# Substitutions in a minibinder against a Pseudomonas DUF1566 protein

The target was a DUF1566 domain-containing protein from Pseudomonas, possibly a single domain of it. Its site spanned strands and loops, where aromatic side chains lay among many acidic residues and a few arginines.

Target sequence: MSAQKNTPPAIGEIWPGQGGIYGGLRQYPEGLCHIIFAAEDVPGRHQYGDYGVSVKAESRTDGRANTAVMIEREGKHPAAIEAAGYTADGHKDFYLPSIGELHHVWQYIPESFATDWYYWSSSQYSANYAYTVDFEDGWLDDNGKDGVRLVRPVRRFLQ

Starting binder, 79 residues: MLSEEEKEELKEEVRELLEAYKEYMEAVRRYGPEAVLGGRRYRKPDKKILEEILKDLEAGADLDEAVKHDVEHIREKAQ

The two are predicted to dock like this:
Amino acid sequence: MSAQKNTPPAIGEIWPGQGGIYGGLRQYPEGLCHIIFAAEDVPGRHQYGDYGVSVKAESRTDGRANTAVMIEREGKHPAAIEAAGYTADGHKDFYLPSIGELHHVWQYIPESFATDWYYWSSSQYSANYAYTVDFEDGWLDDNGKDGVRLVRPVRRFLQ
Amino acid sequence: MLSEEEKEELKEEVRELLEAYKEYMEAVRRYGPEAVLGGRRYRKPDKKILEEILKDLEAGADLDEAVKHDVEHIREKAQ
């Protein structure tokens, strides 16, 4: 399929071979990247994890960096573990989106996400709380890390 | 796991918070958001959490400390 890597579909459409729904372009430290959200949520609800423990998952824009930090504390961050373990179309580089990545996708394709519960971001707020997004209205909030919320993995690659 | 006494206390707290939320939102709807003195606001996402907790409590579900943390955080944000 000649369009798989070099010609993105419209934002909100599945990009065949790339693991999910095209979310558009975002600037990252490595350069301008395409972002791909998993087509469905990880089954079930999961904790952010590590309630009461401050970790250095503090980026509001780079969920890959946050996820790596969360995974370093083995077994402590179920939402990050689920996102990092997600695979689609042979891609294994998914991560838990930062609050900025979730808000971005809410702005462009909110209809592709559930509205009956909240999504975890990888972005920590404090030792007890991490950021969430309500896709019903795009509300950004912080929730207790030991509560269970939805997980939608994301991946990115350079344009 | 929460005791039966803790669950009953939470049920009362959650009902009070949901009633306060309804009263606040009715005042906002009727008079606009600037009419609410003190600047404090209940958040819409917190309502979903409170309603699910109440549903679980009324169903007699086993609940853990995470539920208490959610209710405490919602109460703090409502201050």

At the outset, binder helix 2 rested on the target loop carrying W117 and Y118, while helix 3 ran past target Y129, D141, D142, D146 and R149. Every structure and effect on binding described here was predicted by computation rather than measured.

## Step 1: K48N/E52V/H69R

K48N/E52V/H69R was expected to reduce affinity greatly, so the starting design remained the running best. On helix 2, K48 had formed salt bridges with target D134 and E136, and E52 with target R45, while both lay against target W117. On helix 3, H69 had touched target Y51 and hydrogen-bonded to target D146. The variant could not be placed reliably. Lost charge pairing was a plausible cause, though no single substitution could be blamed.

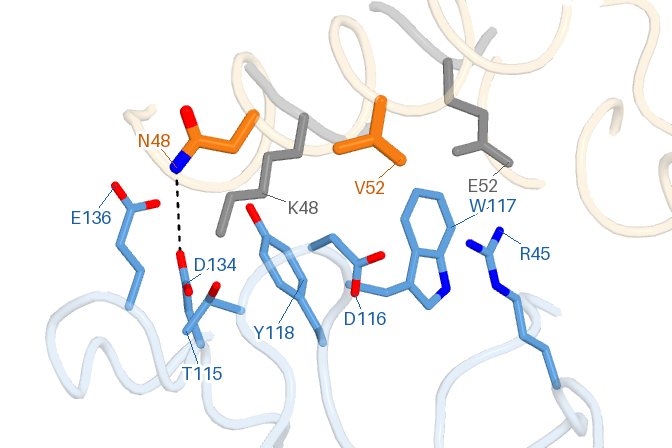
Binder K48N and E52V, with old side chains gray, new ones orange and target residues, including R45, W117 and D134, blue. In every panel, a dashed line is a polar contact in that particular model; the discussion ignores those that don't recur across predictions.

## Step 2: K44N/K48Y/H73K

A large drop in affinity was predicted for K44N/K48Y/H73K, and it was set aside. Both helix 2 lysines had paired with target E136, a role neutral side chains could not reproduce. On helix 3, H73 had offered packing and hydrogen bonds to target Y129 and D142. No dependable model of the new complex emerged.

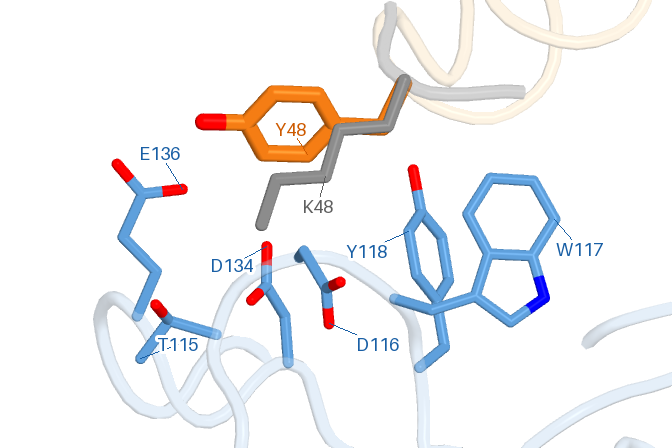
Binder K48Y, laid onto the earlier pose, near target W117, Y118, D134 and E136.

## Step 3: R29E/D70E/E76Y

R29E/D70E/E76Y was expected to enhance affinity and became the running best. On helix 3, the longer E70 kept the salt bridge to target R149. Neither Y76 on that helix nor E29 on helix 1 made lasting contact with the target.

The binder also shifted. Its loop residue R43 exchanged a salt bridge with target D141 for bridges with D134 and D137. Binder P45 met target D116 but lost target W139 and a backbone hydrogen bond to Y118. The gain could not be assigned to any one substitution.

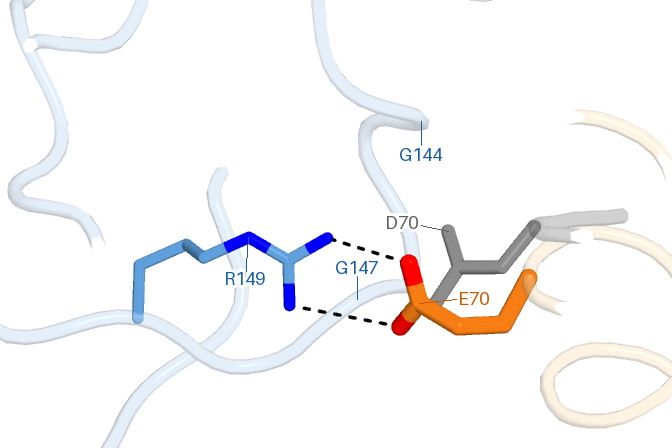
Binder D70E beside target G144, G147 and R149.

## Step 4: K44R/P45T/E52R

With K44R/P45T/E52R, all on helix 2, expected affinity fell sharply, and the running best stood. In a shifted pose, binder R44 paired with target E136, T45 hydrogen-bonded to target D134, and R52 paired with target D116. However, R52 also put a positive charge beside target R45, which the glutamate had attracted, and binder K48 came off target W117. These costs may have outweighed the new polar contacts.

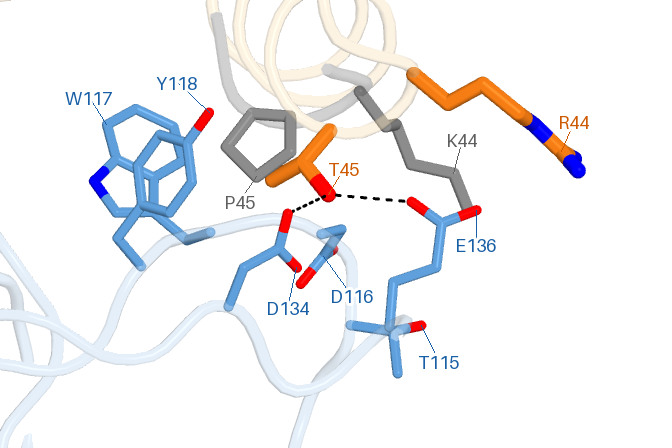
Binder P45T and K44R with target D116, W117, Y118, D134 and E136.

## Step 5: E70Y

E70Y alone was expected to reduce affinity severely and was not kept. A bulky, neutral ring replaced the helix 3 carboxylate that had paired with target R149, and the binder's placement became uncertain. This suggested that the charge, the slimmer shape or both mattered there.

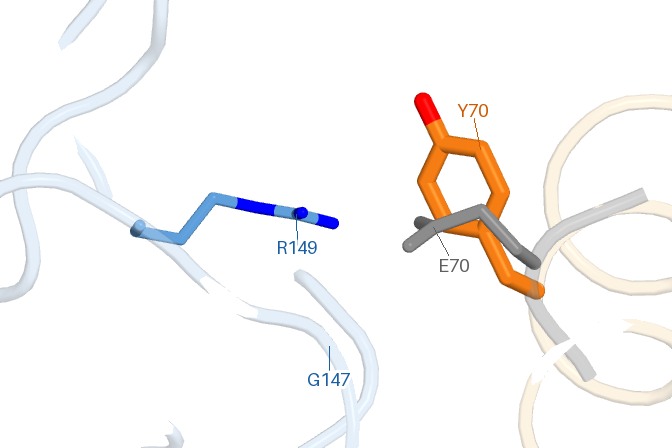
Binder E70Y, overlaid on the earlier pose, beside target G147 and R149.

## Step 6: D46L

Predicted affinity was far lower with D46L, which was discarded. The helix 2 aspartate had touched target Y118 and hydrogen-bonded to it. A leucine side chain cannot make that bond, which may explain the result, although the variant gave no reliable pose to inspect.

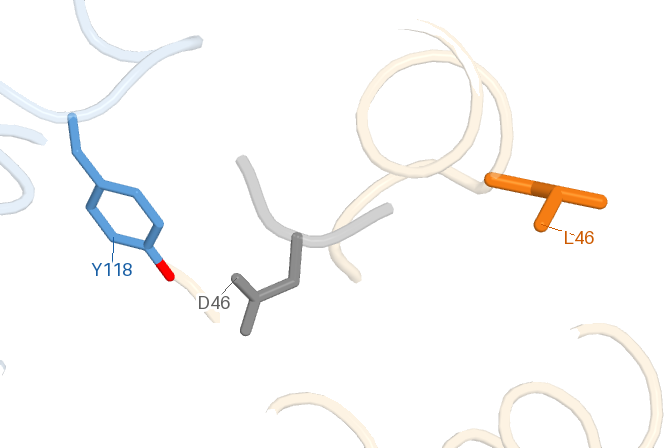
Binder D46L, superimposed on the earlier pose, next to target Y118.

## Step 7: P45L

P45L was expected to enhance affinity and joined the running best. Leucine at this helix 2 position touched the same target residues as proline had: D116, W117, Y118 and D134. Nearby, binder K48 gained a hydrogen bond to the backbone of target D116, while binder D46 stopped packing against target Y118. The larger, more flexible hydrophobic side chain may have fitted the aromatic surface better.

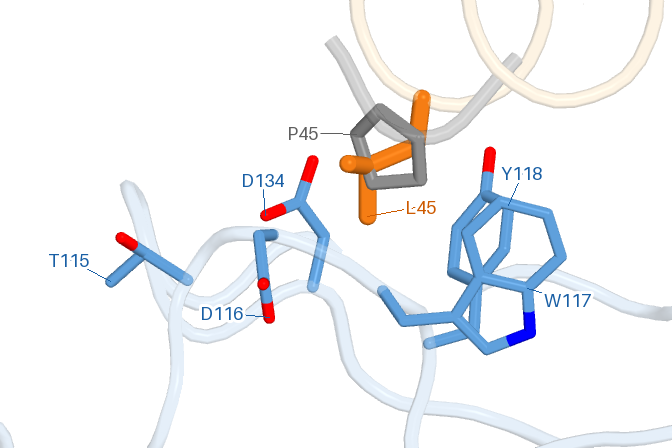
Binder P45L among target D116, W117, Y118 and D134.

## Step 8: L37R

L37R left expected affinity essentially unchanged and was not adopted. Neither side chain at this binder loop position engaged the target consistently, so the added charge apparently found no partner.

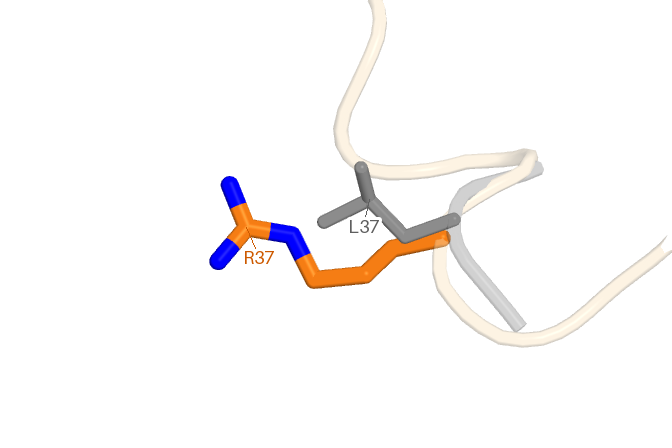
Binder L37R, with no target residue close enough to draw.

## Step 9: K48L/I49Q/E70R

A steep loss of affinity was expected from K48L/I49Q/E70R, so it was dropped. On helix 2, L48 gave up lysine's contacts with target D116 and W117, and Q49 kept target W117 but lost Y118. On helix 3, R70 hydrogen-bonded to target N143 but faced target R149 with a like charge. Poorer packing and repulsion could both have contributed.

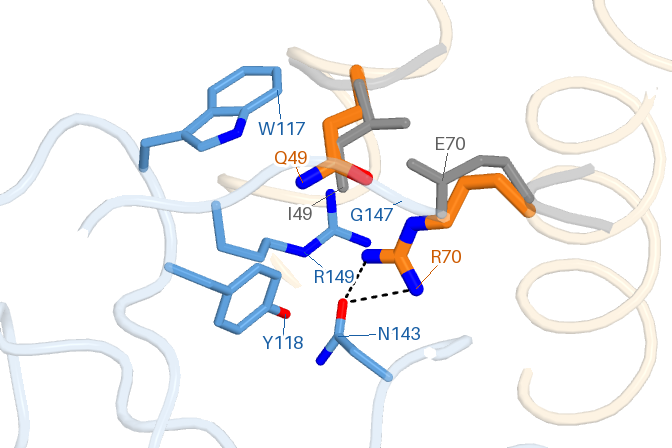
Binder I49Q and E70R with target W117, Y118, N143 and R149.

## Step 10: D56E

No appreciable change in affinity was predicted for D56E, and the running best kept its aspartate. The substitution preserved the charge at a helix 2 position that had no stable target contact before or after.

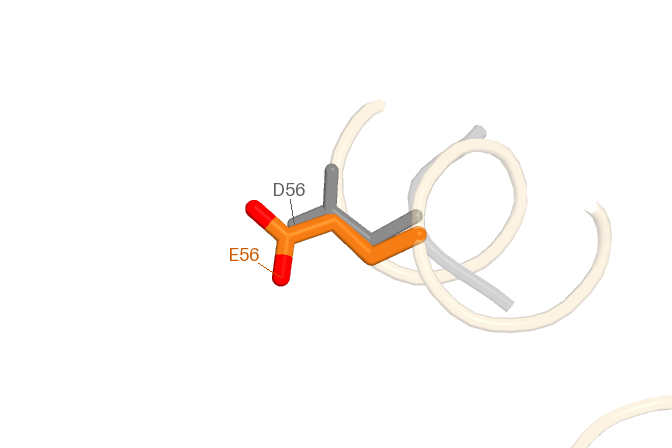
Binder D56E, with no target residue in drawing range.

## Step 11: D62E

D62E was expected to be neutral for affinity and was not carried forward. In this binder loop, lengthening the acid by one methylene still left it without a regular partner on the target.

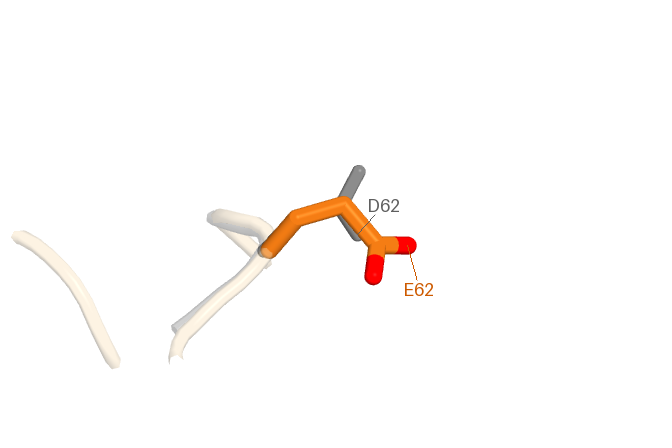
Binder D62E, too far from the target for any of its residues to appear.

## Step 12: E29R/V36L/L45P

E29R/V36L/L45P was expected to reduce affinity greatly and was rejected. Binder positions 29 (helix 1) and 36 (a loop) stayed off the interface. The restored proline held none of leucine's contacts around target W117 and Y118, and binder K48 lost its bonds to target D116. Losing leucine was a likely contributor, but proline had packed there in earlier designs, so the accompanying substitutions may also have mattered.

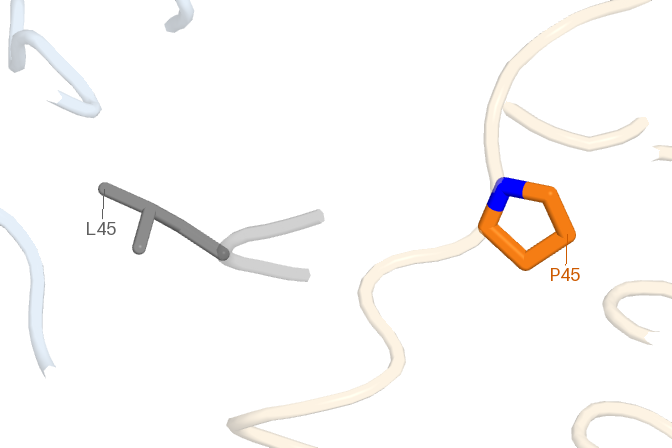
Binder L45P, with the old binder laid onto the new pose and no target residue near enough to show.

## Step 13: Y21M

Modelled affinity stayed about level with Y21M, and the tyrosine was retained. Neither the ring nor the flexible methionine made persistent target contact from this spot on helix 1.

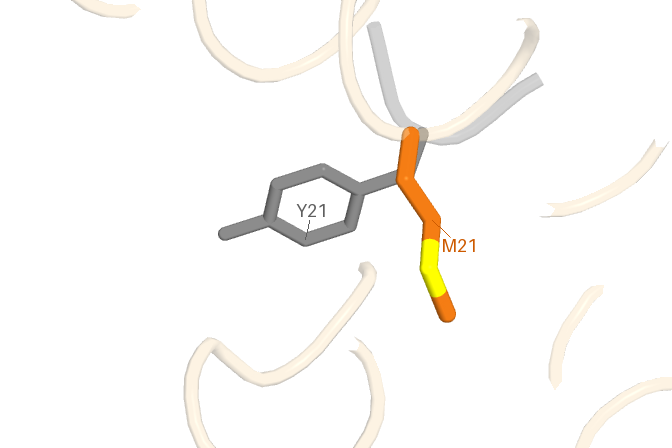
Binder Y21M, with no target residue nearby to draw.

## Step 14: K44H/E70Q/K77N

K44H/E70Q/K77N was expected to reduce affinity, leaving the running best in place. On helix 2, H44 replaced a salt bridge to target E136 with hydrogen bonds to D134 and E136. On helix 3, Q70 touched target G147 and held R149 by a hydrogen bond instead of a salt bridge, while N77 lost lysine's pairing with target D141. Binder K48 also lost its bridge to target D116. Taken together, neutral hydrogen bonds seemed an incomplete substitute for charge pairs.

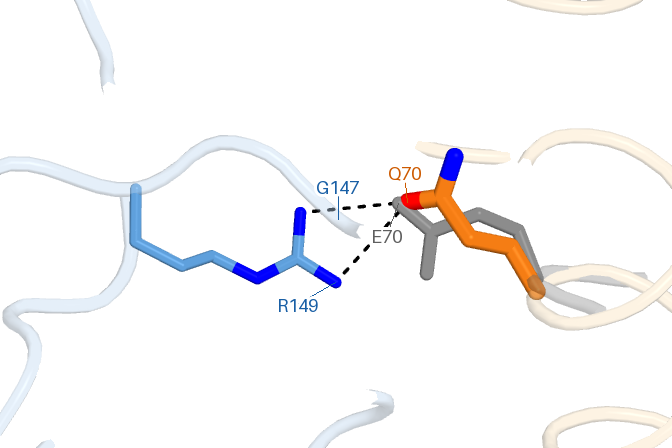
Binder E70Q beside target G147 and R149.

## Step 15: Y76E

Y76E made little difference to expected affinity, so Y76 stayed. The original glutamate, back on helix 3, only grazed target Y129, and binder H73 lost its packing against target D142. This suggested that the tyrosine had contributed little in step 3.

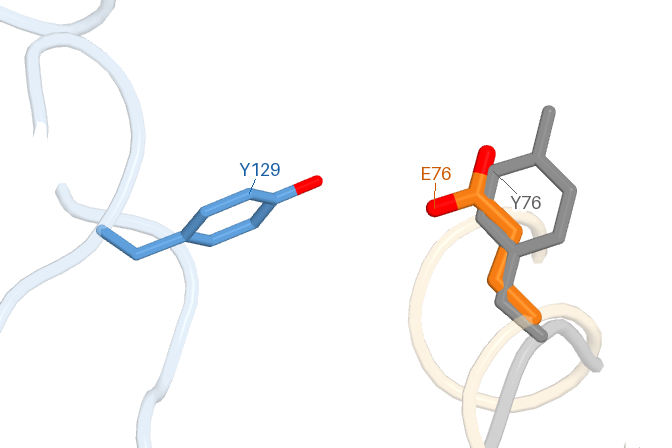
Binder Y76E near target Y129.

## Step 16: L45R/A66Q/E70H

For L45R/A66Q/E70H the prediction was much weaker affinity, and the variant was not kept. It put a charge where helix 2 had laid leucine against target W117 and Y118. On helix 3, it enlarged the alanine touching target D146 and removed the acid facing target R149. With no trustworthy pose, the new contacts were unknown, and these possible causes could not be separated.

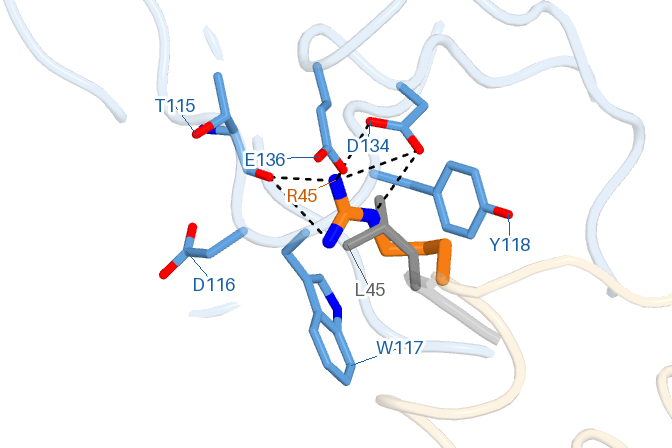
Binder L45R with target D116, W117, Y118, D134 and E136.

## The final design: R29E/P45L/D70E/E76Y

The best design overall carried the substitutions from steps 3 and 7. It was expected to have far higher affinity than the start, and its interface was modelled with confidence.

Final sequence: MLSEEEKEELKEEVRELLEAYKEYMEAVERYGPEAVLGGRRYRKLDKKILEEILKDLEAGADLDEAVKHEVEHIRYKAQ

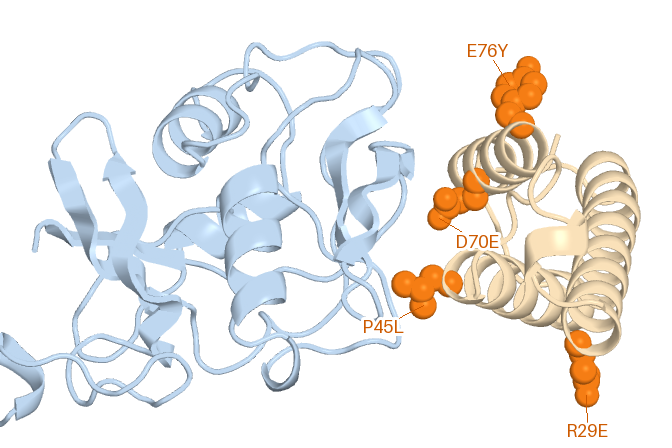
The final complex, with the target pale blue, the binder pale orange and side chains that differ from the start as orange spheres.

## What the target wanted from a binder

On helix 2, the predictions favored hydrophobic L45 and I49 against target W117 and Y118, with leucine preferred over proline at position 45. Polar partners surrounded this patch: binder D46 hydrogen-bonded to target Y118, binder E52 paired with target R45, and binder K44, K48 and the neighboring loop's R43 met the target's acids.

On helix 3, they favored an acid at position 70 opposite target R149, since every variant lacking one fared worse. The final design also kept a small A66 and a hydrogen-bonding H69 at target D146, H73 at target Y129 and D142, and a positive K77 at target D141.

Among these binder positions, only 45, 46 and 70 were changed alone, so the other preferences were less certain. Single substitutions away from the interface made little predicted difference. The changes to avoid were replacing the acid at 46 with leucine, neutralizing salt bridges, and turning the acids opposite target R45 and R149 into positive residues.